Fitting an antibody to the phosphocarrier protein HPr

The surface we are looking at is a stretch of helices and adjoining loops, where methionines and leucines lie beside glutamines and charged residues. It belongs to our target, the phosphocarrier protein HPr from Paenibacillus, and an antibody Fv covers it.

Here is the target: MRVHDVTVPEDLQPDHLQRIAQQASQFRSDIKIKFENERIQLDAKSLLGMMMLPLRRGTRVTVLAQGNDEEEALERIASLLERQEWRS

And here is the starting antibody: VH: QVQLVQSGAEVKKPGASVKVSCKGSGYTFTDHLMHWVRQAPGQRLEWIGEISPLYGAPYYNQKFKGRVTLTVDISASTAYMELSSLRSEDTAVYYCARLLADDDGILALDVWGQGTLVTVSS VL: DVVMTQSPLSLPVTPGEPASISCRSSQSLLGYLGNNLFNWYLQKPGQSPQLLIYGASNRFSGVPDRFSGSGSGTDFTLKISRVEAEDVGVYYCMQSFEYPYTFGQGTKVEIK

The predicted pose of the binder on its target:
Amino acid sequence: MRVHDVTVPEDLQPDHLQRIAQQASQFRSDIKIKFENERIQLDAKSLLGMMMLPLRRGTRVTVLAQGNDEEEALERIASLLERQEWRS
Amino acid sequence: QVQLVQSGAEVKKPGASVKVSCKGSGYTFTDHLMHWVRQAPGQRLEWIGEISPLYGAPYYNQKFKGRVTLTVDISASTAYMELSSLRSEDTAVYYCARLLADDDGILALDVWGQGTLVTVSS
Amino acid sequence: DVVMTQSPLSLPVTPGEPASISCRSSQSLLGYLGNNLFNWYLQKPGQSPQLLIYGASNRFSGVPDRFSGSGSGTDFTLKISRVEAEDVGVYYCMQSFEYPYTFGQGTKVEIK
């Protein structure tokens, strides 16, 4: 299991949340997002789960990845949370 | 059957506060975000904000930030919207609406409450 | 904020005739999954809004097949193939692409 702390630089928009969920779904690893000081972990592969998190500018979260591709999964999802420069 | 039932009409004076309730039934309350939308007479629908019932975490339209508070009571399957410092232009019908969100990329307000008329007059 | 602009704002119709309503957004609503984060609602007189079309083209459960939606990106159309008396009301487009969610001005459909 690998973990990485992220501070969200900008409020995540609904389209960005869909991108994160889709990208996370391309990995075999389990990928969870946990708020600082919270016990609840949300599945990064689920749009509904991602929408339940208030991912606003300055929000501190921990990305957790566990599986054969956990390093690549962690890097990808952490990068998506830190950068909102995605253009389709 | 999924249903959202709101509290009754309110008449308020400028400067007062109002709290509207929205009780959900027929579904797992914590599986859907609750949204609030208002409609002033003859005006378009205006989004107020949303709340995650699982975390009690709100997100507001910037227009209302500082005057609106969204909360939930999970045990009662009820969401609340409180609007403070009321003005005459806050006279509107206030709706709660449930978010339909799934992995197919649907994001829509699928079930709406019956609406709550809030009248602000001096 | 994303501006949603509807045309026409008033649409008198004769029962049995088709109706067409346009909505234009100030930016593309085409999401990463190739879907449009765009919806149509109907508010009948004295009622709350009801979802008609989600994702630009998908009829919501229980919506008659005389309603159809089309378009992508910035330009969207709602069509009613044969208007019935129960179709009167105000039609709104809505975007869920970015916060705050925004609605069009509404198109009032009424029997002439």

HC and LC mark the antibody's heavy and light chains, with residues numbered sequentially along each. Every structure and effect here comes from computed predictions, with nothing measured. Each mutant is built on the best design so far, the incumbent, and compared with it.

We begin with isoleucine in place of both HC His32 and HC Leu33, and glycine in place of LC Leu33. After these replacements, predicted affinity is higher, and this becomes the incumbent. HC Ile33 keeps the leucine's contacts with target Met51 and Met52 and adds Leu48, which HC Ile32 grazes. HC Leu99 and HC Ala101 also settle onto this hydrophobic patch. That may outweigh the packing LC Gly33 gives up and the backbone hydrogen bonds lost to target Asp15 and Gln18, though no single replacement can take the credit.

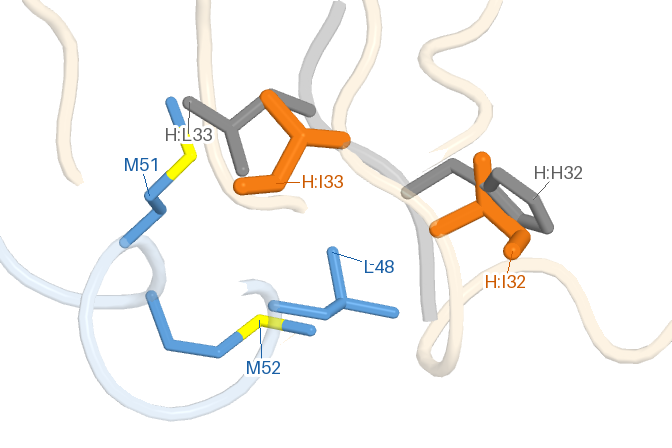
Isoleucine in place of HC Leu33 and HC His32, with old side chains gray, new ones orange, and target Leu48, Met51 and Met52 blue. In every panel, a dashed line is a polar contact in that particular model; the discussion ignores those that don't recur across predictions.

With asparagine in place of LC Leu37, our model estimates that binding diminishes. The leucine rests against target Asp15 and Gln18, whereas asparagine only brushes Gln18. Even polar residues have carbon atoms to pack against, and leucine probably covers them better.

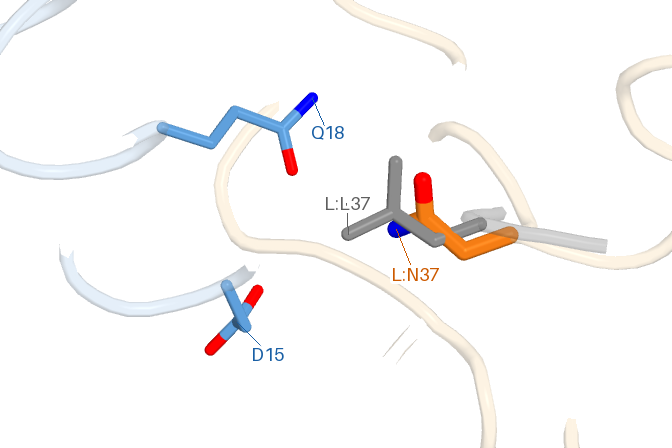
Asparagine in place of LC Leu37, beside target Asp15 and Gln18.

The mutant with tryptophan in place of HC Leu107 and proline in place of LC Gly31 is expected to bind far less tightly than the incumbent. The leucine sits against target Pro14 and Met51, and the glycine skims Asp15 and Gln18. The mutant cannot be placed reliably, so crowding by tryptophan or loop strain from proline remains a guess.

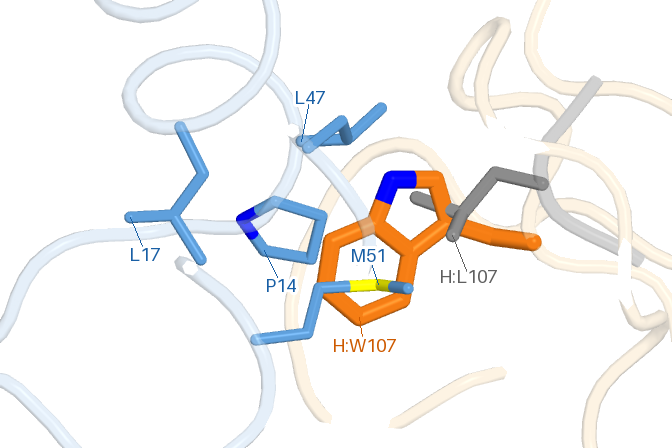
Tryptophan in place of HC Leu107, with target Pro14, Leu17, Leu47 and Met51.

What happens with glutamate in place of HC Asp104 is that predicted binding stays about level. Neither acid makes lasting contact with the target, and we keep the incumbent.

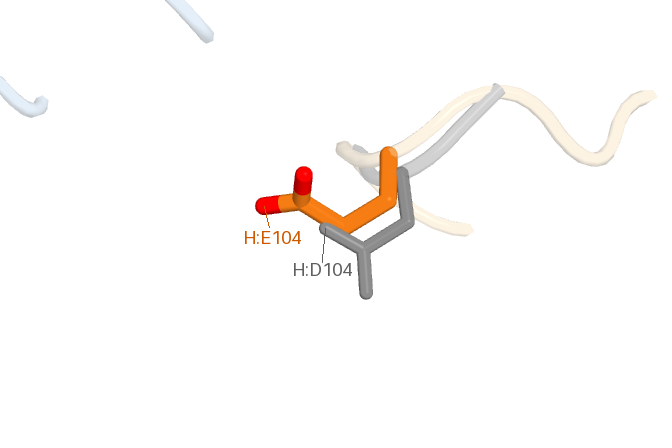
Glutamate in place of HC Asp104, with no target residue near enough to draw.

Once we put valine in place of HC Asp31, the modelled interaction is severely undermined. Both residues merely graze target Leu48 and Met52, so local contacts do not explain it. The effect may be indirect: HC Asp103 loses its hydrogen bond to the backbone of target Leu47, and CDR-H2 loses some packing on target Leu53 and Pro54.

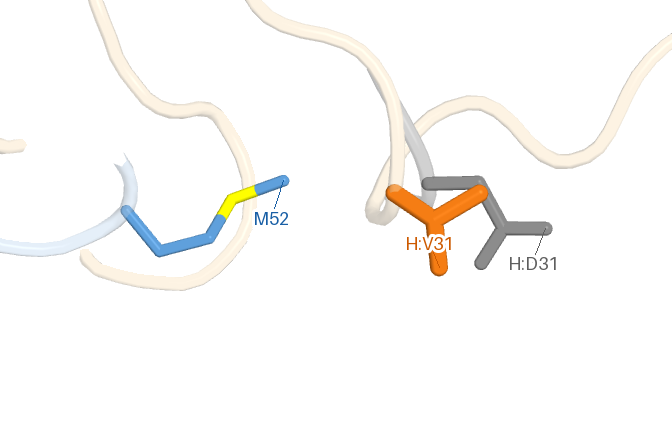
Valine in place of HC Asp31, near target Met52.

After we put proline in place of LC Ser28 and histidine in place of LC Tyr32, predicted affinity is lower. LC position 28 has no settled contact either way. The tyrosine lies along target Arg19, Gln22 and Gln23. Histidine keeps Arg19 and gains hydrogen bonds to Asp15 and Gln18, but leaves Gln22 and Gln23, possibly a poor trade.

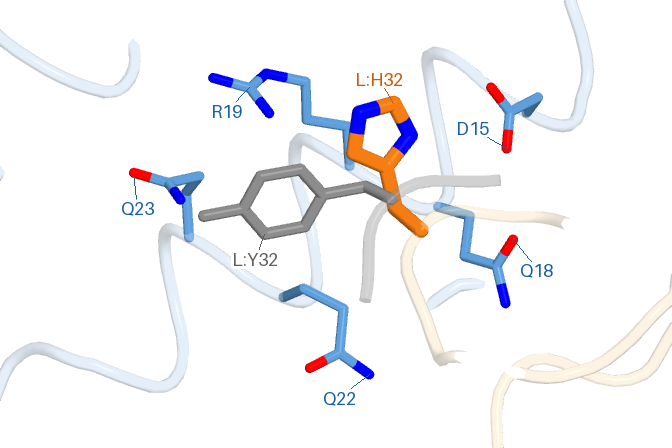
Histidine in place of LC Tyr32, with target Asp15, Gln18, Arg19, Gln22 and Gln23.

For aspartate in place of LC Gln27 and methionine in place of LC Tyr99, our model estimates sharply diminished binding. The glutamine has no regular partner on the target, while the tyrosine leans on target Pro14 and hydrogen-bonds through its backbone to Gln13. No dependable complex emerges, so the new contacts are unknown.

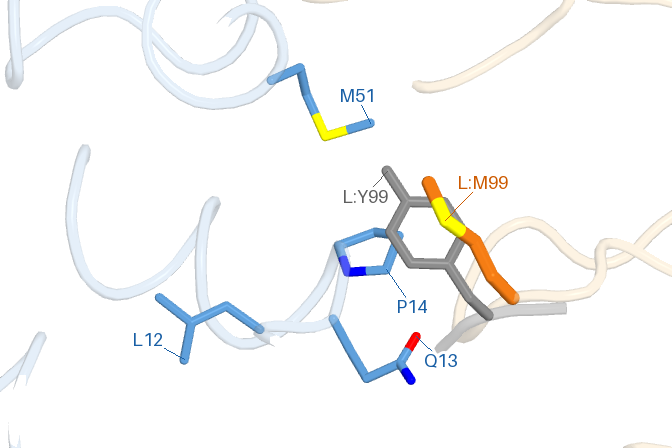
Methionine in place of LC Tyr99, with target Leu12, Gln13, Pro14 and Met51.

The mutant with threonine in place of LC Leu30 and leucine in place of LC Tyr99 should, by prediction, bind much less tightly than the incumbent. Again its placement is uncertain, and again the accompanying position had no stable contact. Aromatic rings stack well on proline, so losing the ring at target Pro14 plausibly hurts both mutants, though neither isolates it.

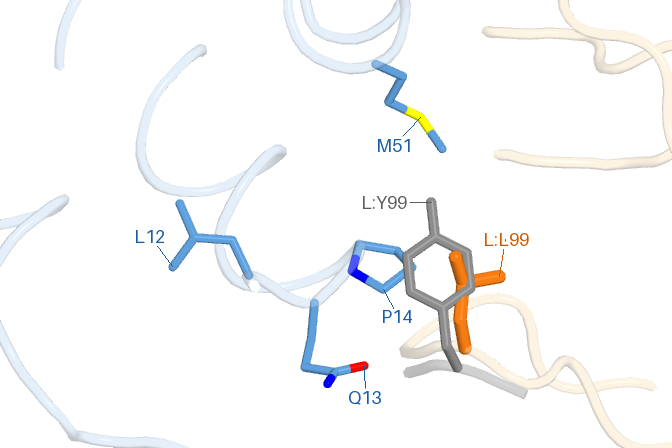
Leucine in place of LC Tyr99, laid onto the earlier design's pose, with target Leu12, Gln13, Pro14 and Met51.

What happens with tyrosine in place of HC Asp31, aspartate in place of HC Ile32 and glutamate in place of HC Tyr55? Predicted binding goes down. HC Tyr31 still only brushes the target, and HC Asp32 falls out of contact. HC Tyr55 covered target Ile40, Leu42, Met52 and Leu53; glutamate gives that up and sits near target Glu38, where like charges probably repel.

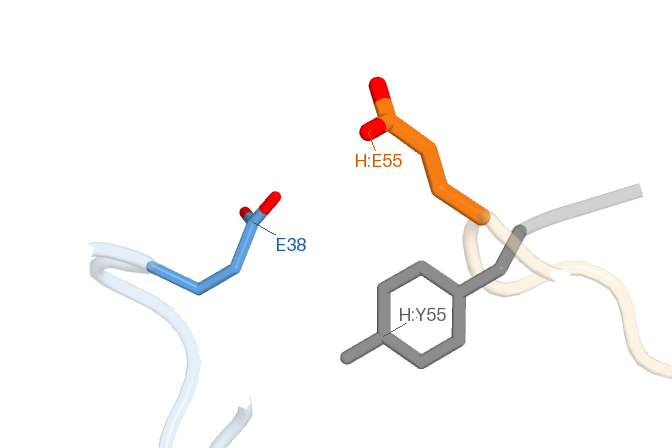
Glutamate in place of HC Tyr55, near target Glu38, with the old binder laid onto the new pose.

Once methionine is in place of HC Thr30 and serine in place of HC Tyr55, the computed interaction is weakened. HC position 30 stays in glancing contact with target Met52. Serine hydrogen-bonds to the Met52 backbone and keeps Leu53, but seems too small to cover the hydrophobic surface out to Ile40 and Leu42.

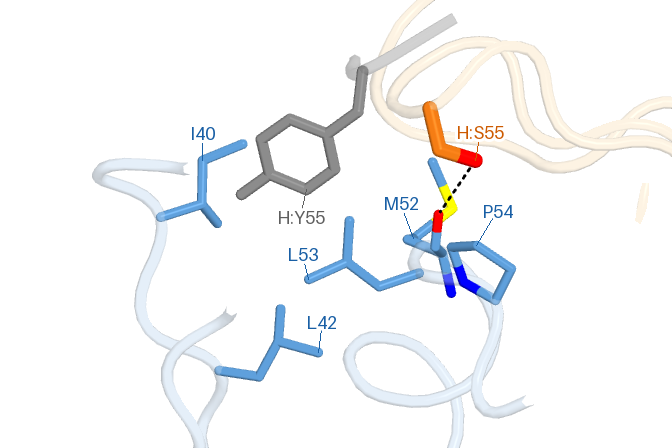
Serine in place of HC Tyr55, with target Ile40, Leu42, Met52, Leu53 and Pro54.

After putting leucine in place of LC Tyr32, we see lower predicted affinity. Leucine holds target Arg19 and finds Trp86 but lets go of Gln22 and Gln23, suggesting that hydrophobicity alone does not satisfy this polar helix.

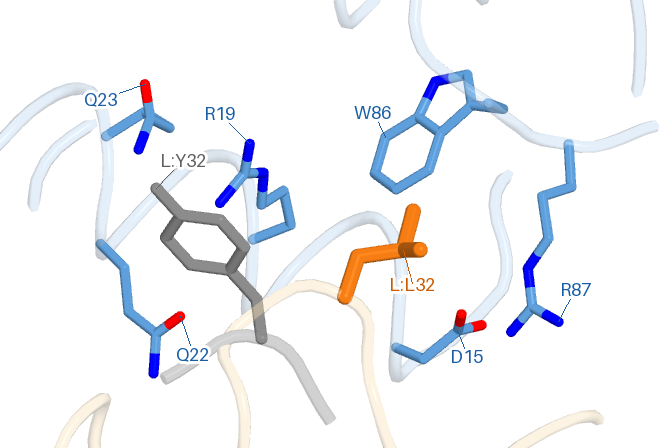
Leucine in place of LC Tyr32, with target residues including Arg19, Gln22, Gln23 and Trp86.

With glycine in place of HC Ile106 and leucine in place of LC Glu98, our model estimates a boost in binding, and both are carried forward. Their own contacts hardly explain it: glycine skims target Leu47 as isoleucine did, and leucine meets Gln13 as glutamate did. Elsewhere, HC Tyr55 shifts from target Ile40 and Met52 toward Phe35 and Pro54, while HC Leu54 takes over Ile40.

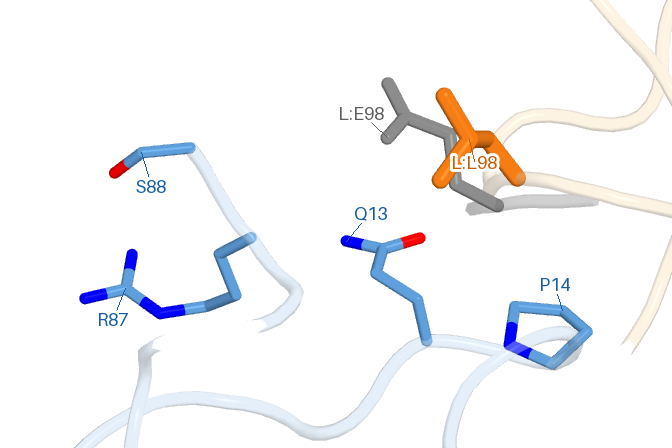
Leucine in place of LC Glu98, with target Gln13, Pro14, Arg87 and Ser88.

The mutant with valine in place of LC Tyr32 is expected to bind less tightly than this new incumbent. Valine retains only target Arg19, losing Gln22, Gln23 and a backbone hydrogen bond to Gln18. Like histidine and leucine, it appears to lack tyrosine's reach.

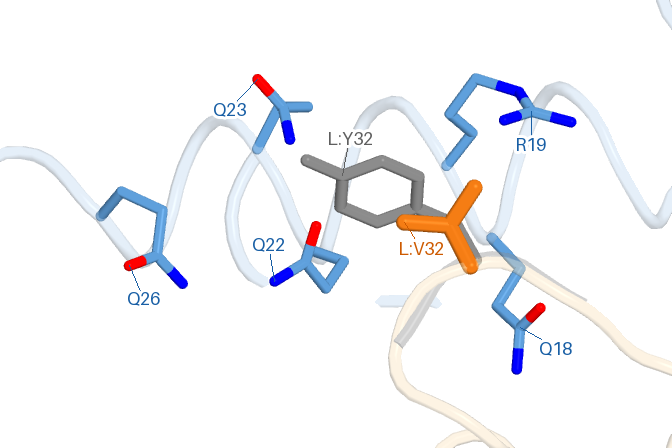
Valine in place of LC Tyr32, with target Gln18, Arg19, Gln22, Gln23 and Gln26.

What happens with histidine in place of LC Ser96 is that predicted binding drops steeply. Either residue just reaches target Pro14, but HC Ala101 loses its packing on target Leu47, as does LC Tyr99 on target Gln13. Perhaps the larger ring displaces the surrounding loops.

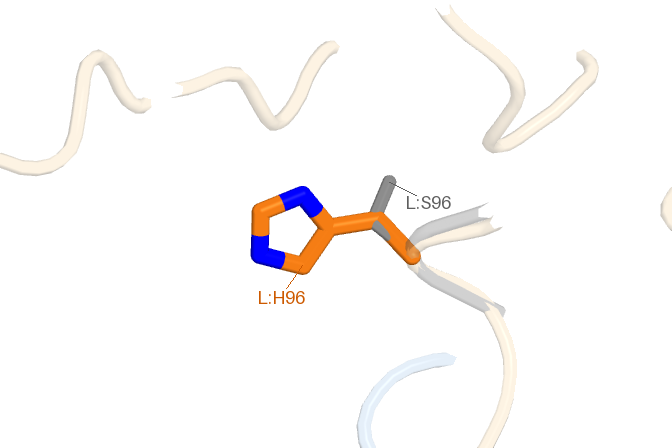
Histidine in place of LC Ser96, with no target residue close enough to show.

Once arginine is in place of LC Ser96, the modelled interaction is greatly weakened. Arginine gains a hydrogen bond to target Gln18, but LC Tyr32 loses its own to that residue, and HC Ala101 again leaves target Leu47. Bulk here seems to cost more than a new bond repays.

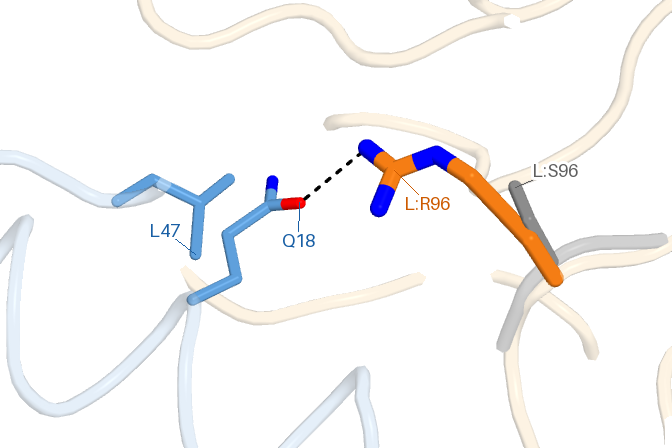
Arginine in place of LC Ser96, with target Gln18 and Leu47.

After we put threonine in place of LC Asn35, predicted affinity is higher, and this mutant becomes the incumbent. Asparagine lightly touches target Gln18 and Gln22, and threonine only Gln18, so the contacts leave the gain unexplained.

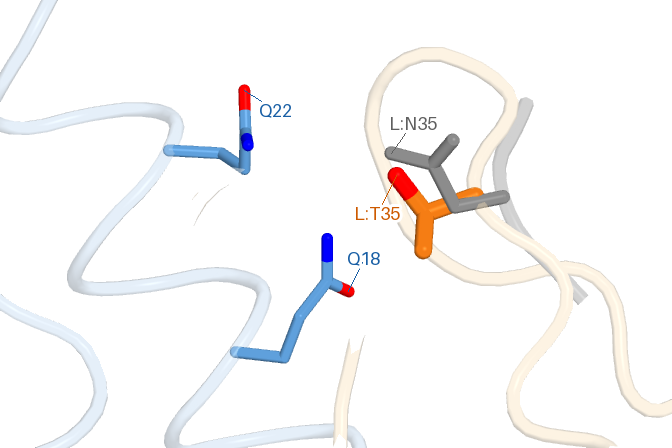
Threonine in place of LC Asn35, near target Gln18 and Gln22.

For serine in place of HC Thr30 and isoleucine in place of both HC Tyr55 and HC Ala101, our model estimates greatly diminished binding. The serine still grazes target Met52. HC Ile55 keeps target Leu53 but drops Phe35, Met52 and Pro54. HC Ile101 meets target Leu47 and Leu48 as alanine did, yet nearby HC Asp103 loses its hydrogen bonds to target Gln22 and Leu47.

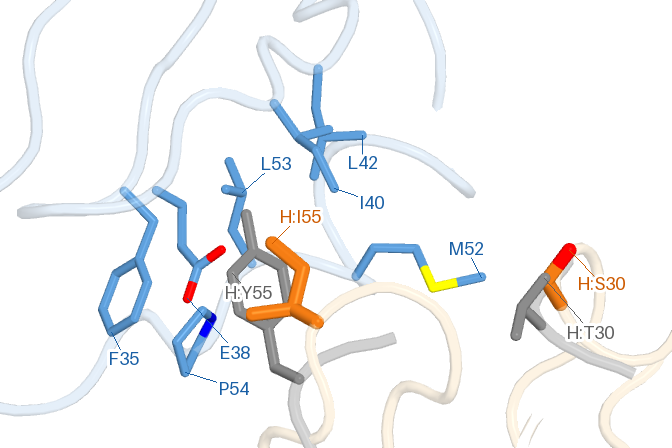
Isoleucine in place of HC Tyr55 and serine in place of HC Thr30, with target residues including Phe35, Met52, Leu53 and Pro54.

The mutant with valine in place of HC Ala101 and alanine in place of LC Ser96 is predicted to bind less tightly than the incumbent. Both positions keep their contacts, but HC Asp103 loses those same hydrogen bonds. A branched side chain at HC position 101 may nudge CDR-H3 aside, although we never see that change alone.

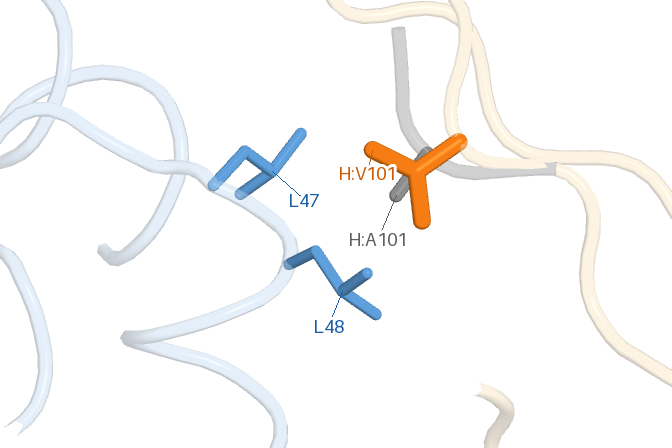
Valine in place of HC Ala101, against target Leu47 and Leu48.

The best design overall therefore carries HC Ile32, Ile33 and Gly106 with LC Gly33, Thr35 and Leu98. It is predicted to bind far better than the start, with a confidently modelled interface.

Here is its sequence: VH: QVQLVQSGAEVKKPGASVKVSCKGSGYTFTDIIMHWVRQAPGQRLEWIGEISPLYGAPYYNQKFKGRVTLTVDISASTAYMELSSLRSEDTAVYYCARLLADDDGGLALDVWGQGTLVTVSS VL: DVVMTQSPLSLPVTPGEPASISCRSSQSLLGYGGTNLFNWYLQKPGQSPQLLIYGASNRFSGVPDRFSGSGSGTDFTLKISRVEAEDVGVYYCMQSFLYPYTFGQGTKVEIK

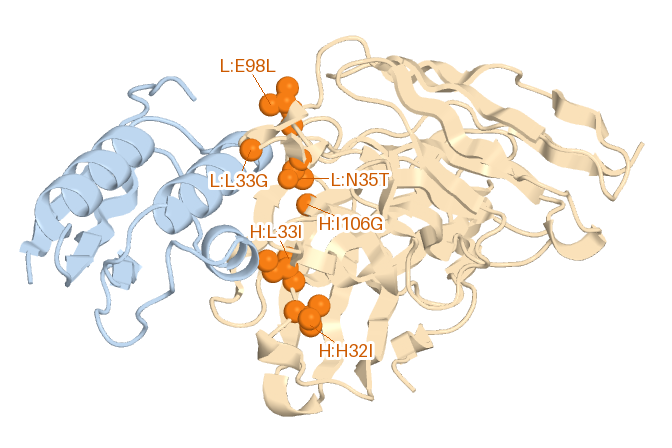
The whole final complex, with the target pale blue, the antibody pale orange and side chains that differ from the start as orange spheres.

So what does this target want? Over its hydrophobic patch of Leu47, Leu48, Met51 and Met52, the predictions favor aliphatic side chains: HC Ile33, Leu99 and Leu107, with a small HC Ala101 and with HC Asp103 bonding to the target backbone. They favor tyrosine at LC position 32, spanning target Arg19, Gln22 and Gln23, and leucine at LC position 37, against target Asp15. On the less direct evidence of combined replacements, they also favor the rings of HC Tyr55, over target Phe35 and Met52 through Pro54, and LC Tyr99, on target Pro14.

The predictions argue against shortening those tyrosines, adding bulk at LC Ser96 or putting valine at HC Asp31, and probably against placing an acid beside target Glu38. Throughout, they tend to prefer keeping broad packing to trading it for a new hydrogen bond.